# Reshaping a nanobody against a cyanobacterial DUF4189 protein

Let us begin with the surface the nanobody covered. On our target, a DUF4189 domain-containing protein from Cyanobacteriota, it comprised strands with accessible backbone, a helix bearing tyrosines and aspartates, and a largely hydrophobic N-terminal stretch.

The target sequence: MFLSRFLTHWTSHFIFLGIFPLLSSGPVLAQNYFGAISYSPKTGTYGYSYDYSNQQAAINIAQNQCNQRSNGTGDCESLVWFSNACGSLAVASNGSYGSGWGENPDLAEYYAIDTCSDYGGYDCAVLETVCTSGTSF

The starting nanobody: QVQLVESGGGLVQAGGSLRLSCAASGIIFRRYMMGWYRQAPGKERELVAGIAIIDGSTYYADSVKGRFTISRDNAKNTVYLQMNSLKPEDTAVYYCAAIDRSSSIEDYWGQGTQVTVSS

This is the structural model for those sequences.
């Protein structure tokens, strides 16, 4: 069952005002864990995040990390976010790159390499793969 | 330019069947999860069924398991929702959605098709 980003992506826009009953003081209920990847094509540096409590926080942290590592080139792109899943970044020596996400590392890497190859990379290789908690692989 | 075009909605009596189609253009089909969502008046939009285009794996909401079947035709860039044994509570606008596996930025929605099940 793929309950990952597919379900989380469509339901994450609803804000539940924090009315979880105090009676749920048992084990921590399952929650969505968010991650993201950002990339600077000019510098080849990147940022990533995982296990944040919401999508925007994960995206912002990855973007900020990329901006810091690229030392102000201004070209960091937010490529992918994922929840209870994995994200991946692939690059090629000719500067082609791609990202992807999937329920396990192999799927995320497949889509990243496939996208990198479509942009003209023939030696695409995974540069980074990040998974959040809450995955079932 | 990406487009998702739904068809096949309409009025049907309870116990009947409909087949919805969603034709996608402007995408690399294998990179998507495709799904059907529905929204009845006064209710939240809910995921009904989904399919990962790369390997054909499927998901169904509990309320439709055994009655609805999602399928794909890769040659036509189209997904189908076969809806059998329809009930009045299946009445809703049905939306096709495409979720990009290679980017977070390019999710797409169709305009919706009405399904009405009369008793």
């Amino acid at each position: 069952m793929f309950l990952s980003r597919f379900l989380t992506h469509w339901t994450s826009h609803f804000i539940f005002l924090g009315i979880f009953p105090l009676l749920s003081s048992g084990p921590v209920l399952a929650q969505n864990y968010f991650g993201a990847i950002s990339y600077s094509p000019k510098t080849g540096t990147y940022g990533y995040s995982y296990d944040y409590s919401n999508q925007q926080a994960a995206i912002n942290i990855a973007q900020n990390q990329c901006n810091q590592r690229s030392n102000g080139t201004g070209d960091c792109e937010s490529l992918v976010w994922f929840s209870n899943a994995c994200g991946s970044l692939a690059v090629a020596s000719n500067g082609s790159y791609g990202s992807g996400w999937g329920e396990n590392p192999d799927l995320a890497e497949y889509y990243a390499i496939d996208t990198c190859s479509d942009y003209g990379g023939y030696d695409c290789a995974v540069l980074e793969t990040v998974c959040t908690s809450g995955t079932s692989f | 330019q990406v487009q998702l075009v739904e068809s096949g909605g309409g009025l049907v009596q309870a116990g009947g069947s409909l087949r919805l189609s969603c034709a996608a253009s402007g995408i690399i089909f294998r990179r998507y999860m495709m799904g059907w969502y529905r929204q009845a008046p006064g209710k939240e939009r809910e995921l009904v069924a989904g399919i990962a285009i790369i390997d054909g794996s499927t998901y169904y909401a509990d309320s439709v398991k055994g009655r609805f079947t999602i399928s794909r035709d890769n040659a036509k860039n189209t997904v189908y929702l076969q809806m059998n044994s329809l009930k009045p509570e299946d009445t809703a606008v049905y939306y096709c959605a495409a979720i990009d596996r290679s980017s977070s930025i390019e999710d797409y929605w169709g305009q919706g098709t009405q399904v009405t099940v009369s008793s």

Numbering ran sequentially along each chain, without an antibody scheme. At the start, the binder's CDR1 arginines faced target Asp114 and Asp118, while CDR3 lay along the strands. Nothing was measured: a model predicted the structures, and each effect came from comparing its assessments of the interfaces. Every trial was set against the best design so far, the parent sequence.

## 1. S102N/S103W

The predicted effect of S102N/S103W, in CDR3, was strongly negative. Binder Ser102 had hydrogen-bonded through its backbone to target Ser99, while binder Ser103 had only grazed the target. The variant could not be placed reliably. Perhaps the larger side chains crowded the loop, but neither could be blamed alone, and both were dropped.

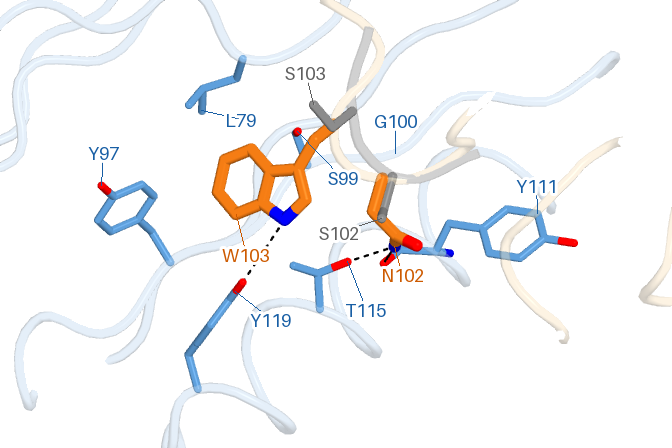
S102N/S103W near target Leu79, Ser99 and Thr115, with old side chains gray, new ones orange and target residues blue. Each close-up shows one of several predicted models, with close polar atoms joined by dashes; the text goes by what most predictions agree on, which may be fewer bonds.

## 2. M33W

M33W, in CDR1, was predicted to be harmless but no improvement, so the parent sequence stayed. Methionine had rested against target Phe6 and Trp101, whereas tryptophan lay against target Phe2 and Phe6. With contacts elsewhere both gained and lost, this looked like an even exchange.

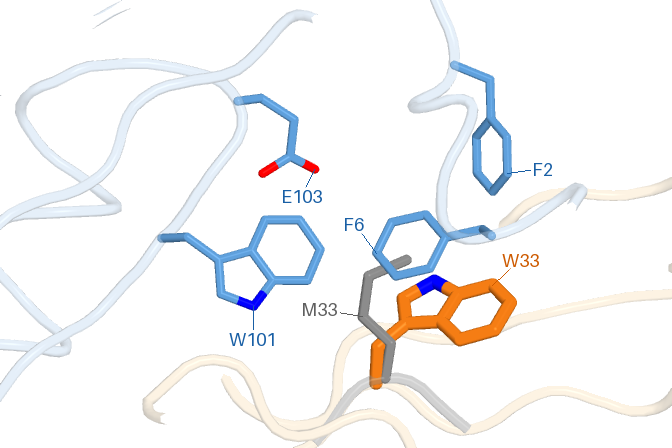
M33W beside target Phe2, Phe6 and Trp101.

## 3. I99L/S103G

Back in CDR3, I99L/S103G was predicted to be harmful and was discarded. Binder Ile99 had packed against target Arg5 and Phe6, and the variant had no dependable placement. Leucine's different branching may have fitted less well, or glycine may have loosened the loop.

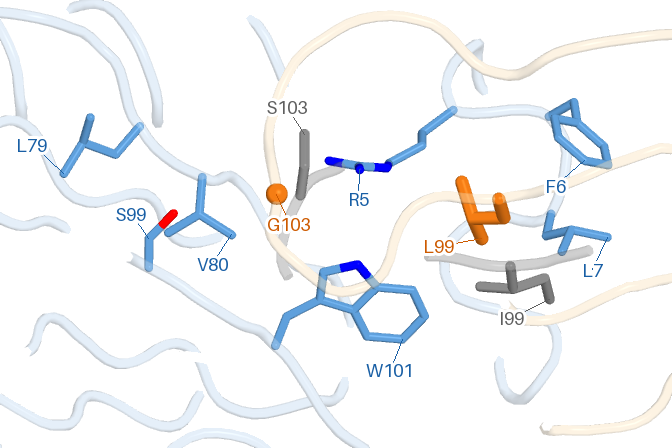
I99L/S103G with target Arg5, Phe6 and Leu79.

## 4. R31M/S102I

R31M/S102I, spanning CDR1 and CDR3, had a large negative predicted effect and was rejected. Binder Arg31 had formed salt bridges with target Asp114 and Asp118, which uncharged methionine could not replace. That was a plausible cause, although the variant's position was uncertain and isoleucine might have disturbed the backbone bond to target Ser99.

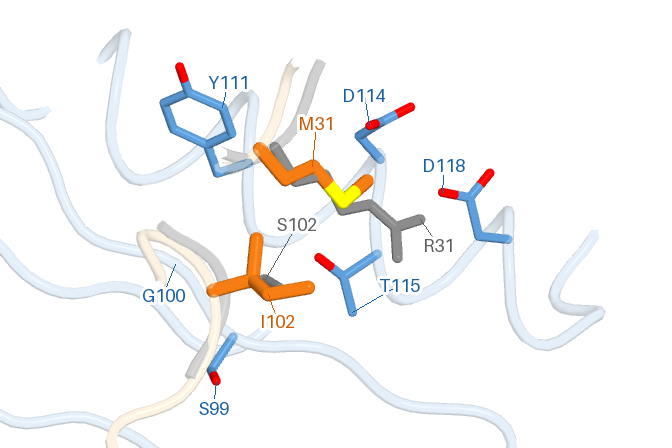
R31M/S102I near target Ser99, Asp114 and Asp118.

## 5. R101M

The single CDR3 mutation R101M was predicted to be harmful, so arginine stayed. Binder Arg101 had paired backbones with target Trp101, packed against target Trp101 and Tyr111, and formed a salt bridge with target Glu103. No trustworthy arrangement emerged for methionine, suggesting that a long, flexible side chain without the charge was not enough.

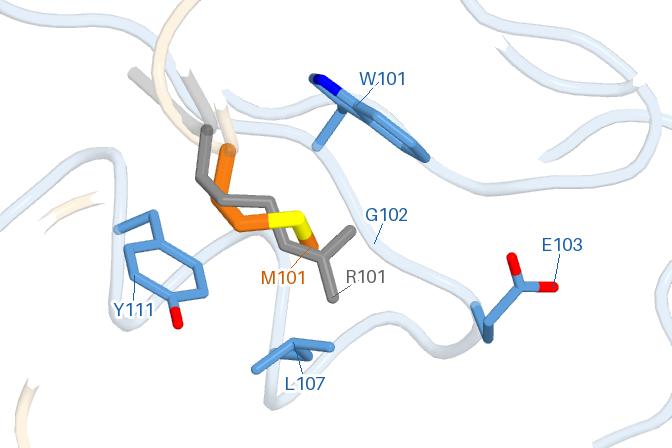
R101M among target Trp101, Glu103 and Tyr111.

## 6. I28V/M33W

The CDR1 pair I28V/M33W was predicted to be helpful and entered the parent sequence. Binder Trp33 again met target Phe2 and Phe6, and binder Arg31 gained a hydrogen bond to target Thr115. Since M33W alone had been neutral, valine apparently mattered. Yet, like isoleucine, it only brushed target Asp118, so its own contacts did not explain why.

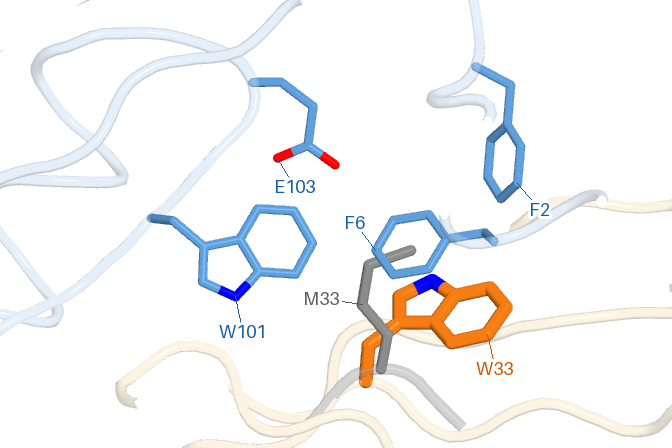
The M33W mutation of this pair, with target Phe2, Phe6 and Trp101.

## 7. Y59L/S104I

For Y59L/S104I, the predicted effect was sharply negative, and neither mutation was kept. In CDR2, Tyr59 had leaned on target Phe2 and Leu7. In CDR3, Ser104 had hydrogen-bonded to target Arg5 and the backbones of target Leu79 and Trp81. The variant found no convincing position. Isoleucine, bulkier and lacking a hydroxyl, probably suited that niche poorly, though losing the tyrosine could also have contributed.

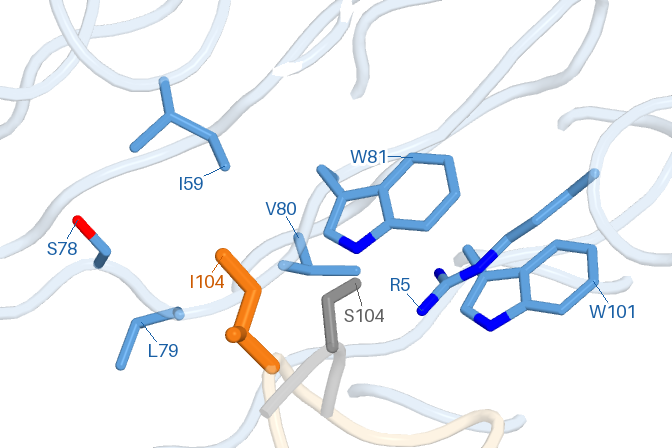
S104I beside target Arg5, Leu79, Val80 and Trp81.

## 8. I105Y

I105Y, in CDR3, had a positive predicted effect and was carried forward. Isoleucine had made no lasting contact. Tyrosine hydrogen-bonded to target Ser78 and packed against target Ser78, Leu79 and Trp81. A ring with a polar tip seemed well matched to this partly polar, partly hydrophobic patch.

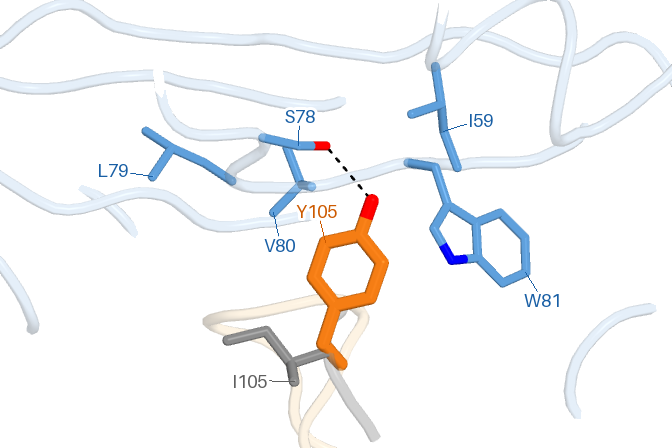
I105Y with target Ser78, Leu79 and Trp81.

## 9. Y59F/R101Y

Y59F/R101Y was predicted to be very harmful, leaving the parent sequence unchanged. Binder Phe59 preserved the packing against target Phe2 and Leu7. Binder Tyr101 kept the backbone bond and aromatic neighbours but lost the salt bridge to target Glu103. As with R101M, the missing charge was the likeliest explanation.

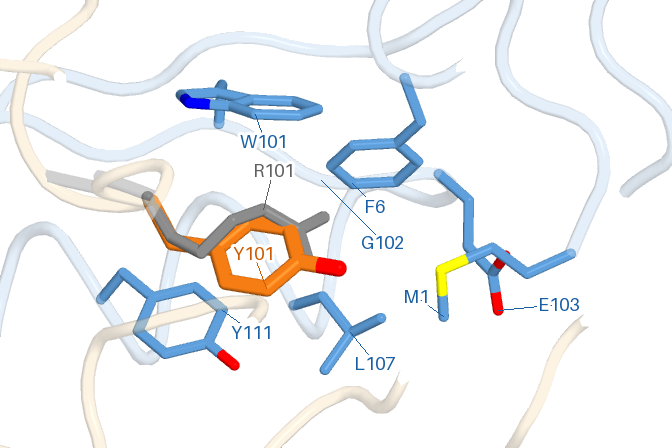
R101Y near target Phe6, Trp101, Glu103 and Tyr111.

## 10. A52I/S103F

A52I/S103F was predicted to be helpful, and both mutations joined the parent sequence. In CDR2, Ile52 lightly touched target Glu103, Leu107 and Tyr111, where alanine had made no regular contact. In CDR3, Phe103 replaced a barely engaged serine and settled against target Leu79, Thr115 and Tyr119. The binder shifted, and its Ser102 gained a hydrogen bond to target Thr115. Burying the new ring plausibly helped, but neither mutation was tested alone.

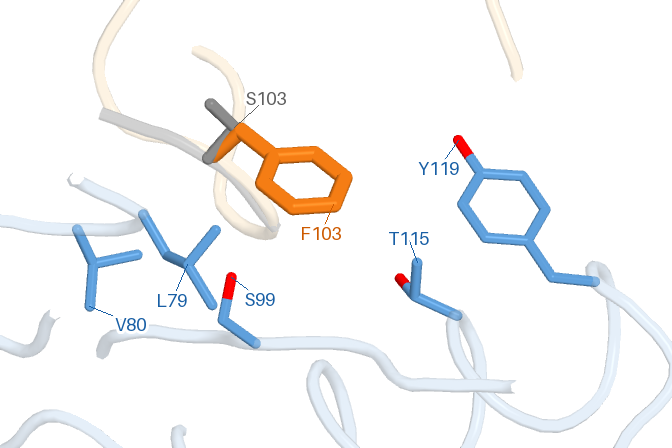
S103F beside target Leu79, Thr115 and Tyr119.

## 11. R101Y/D107T

Within CDR3, R101Y/D107T gave a strongly negative predicted effect and was set aside. Binder position 107 had no stable target contact before or after. Binder Tyr101 again retained packing but gave up the salt bridge to target Glu103, and the nanobody moved. Suspicion once more fell on the lost charge.

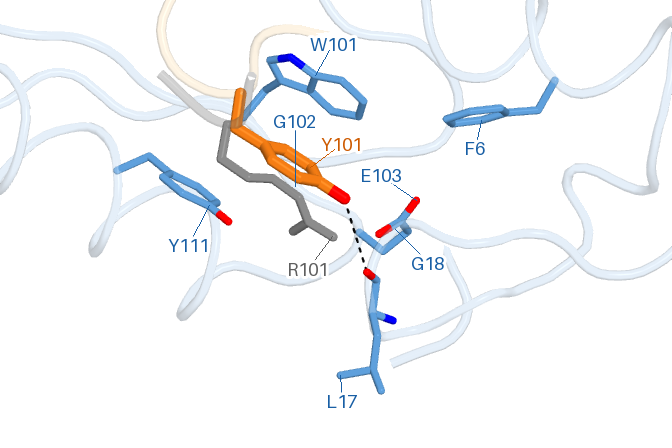
R101Y with target Trp101, Glu103 and Tyr111.

## 12. W33L/Y105F

W33L/Y105F was predicted to be harmless, but offered no gain and was not adopted. The binder shifted, and its Leu33 only skimmed target Trp101, where tryptophan had packed against target Phe6. Binder Tyr105 had by now lost its persistent contacts, and phenylalanine made none either. Both positions seemed tolerant in this background.

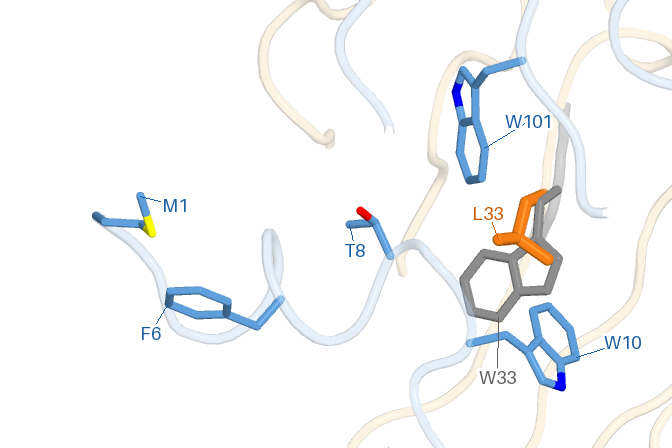
W33L near target Phe6, Trp10 and Trp101.

## 13. G50A

The predicted effect of G50A, in CDR2, was negative, so glycine remained. Neither residue consistently touched the target, so contacts offered no explanation. The binder did shift, and the added methyl group may have strained its own structure.

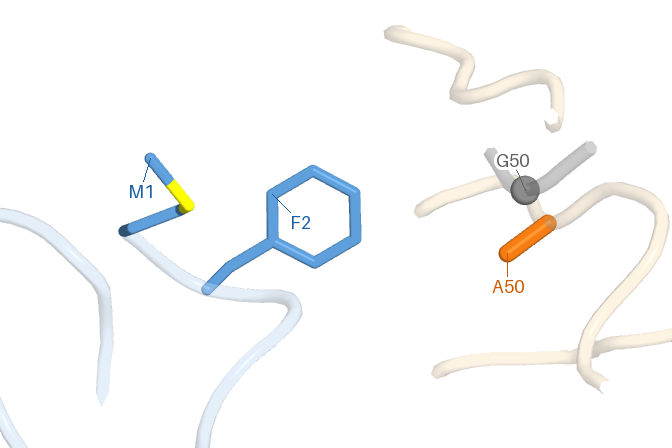
G50A with target Met1 and Phe2.

## 14. Y59D/S104V

Y59D/S104V was predicted to be severely harmful and was dropped. In the repositioned binder, Val104 kept the backbone bond to target Leu79 but lost serine's hydrogen bonds to target Arg5 and Trp81, along with its packing. Binder Asp59 lost contact with target Leu3 and put a charge beside target Phe2. Either mutation could have been costly.

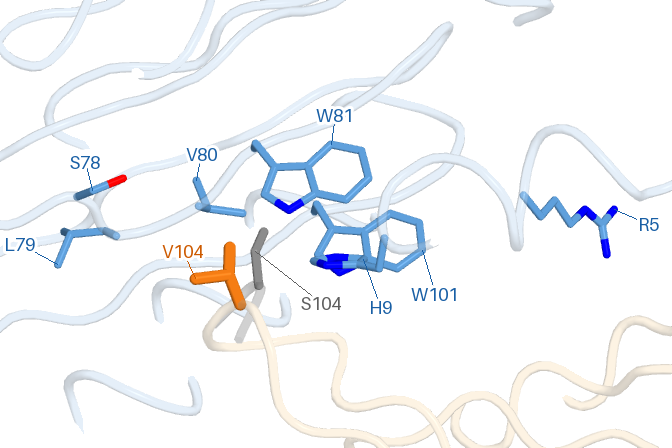
S104V among target Arg5, Leu79, Val80 and Trp81.

## 15. R101G/F103I

R101G/F103I, in CDR3, had a strongly negative predicted effect and was not retained. Glycine removed the side chain that had reached target Glu103, and isoleucine replaced the ring lying against target Leu79, Thr115 and Tyr119. Both anchors may have suffered, but the modelled complex was too uncertain to show how.

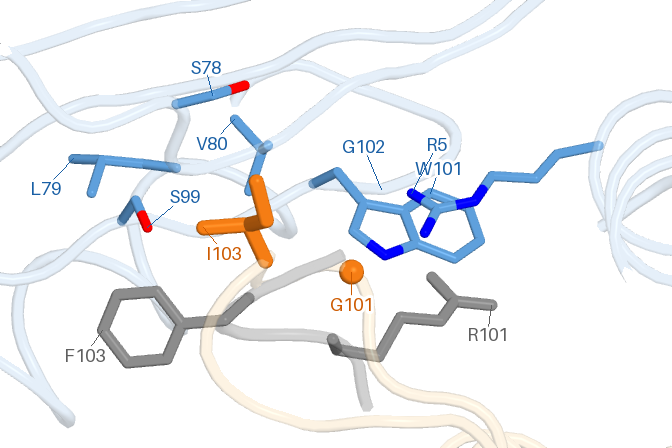
R101G/F103I laid onto the parent sequence's pose, with target Leu79, Ser99 and Trp101.

## What this target wanted

The best design carried I28V/M33W/A52I/S103F/I105Y. Together, these mutations had a large positive predicted effect relative to the start, and the interface was modelled with confidence.

Its sequence: QVQLVESGGGLVQAGGSLRLSCAASGIVFRRYWMGWYRQAPGKERELVAGIIIIDGSTYYADSVKGRFTISRDNAKNTVYLQMNSLKPEDTAVYYCAAIDRSFSYEDYWGQGTQVTVSS

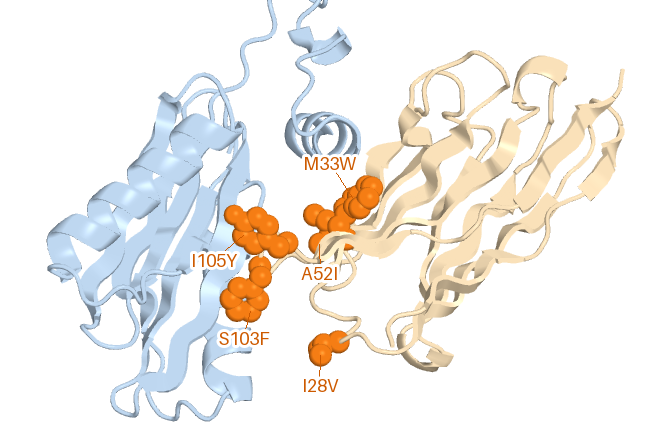
The whole final complex, with the target pale blue, the binder pale orange and side chains that differ from the start as orange spheres.

So what should we take away? The predictions favored positive charge facing the target's acids: binder Arg30 and Arg31 against target Asp114 and Asp118, and especially binder Arg101 against target Glu103. They favored a CDR3 hydrogen-bonded along the strands, with small, polar serines at 102 and 104 flanking a phenylalanine at 103, although that evidence came from paired mutations.

Around this core, binder Ile99 and Tyr59 covered the target's hydrophobic N-terminal stretch, and binder Ile54 met the helix tyrosines. Binder positions 33 and 105 appeared more forgiving, even though tyrosine at 105 had been predicted to help when introduced.

The predictions disfavored replacing binder Arg101 or putting alanine in place of Gly50. They also went against pairs of mutations that removed the binder's charge at 31, enlarged its serines at 102 or 104, or took away its ring at 59.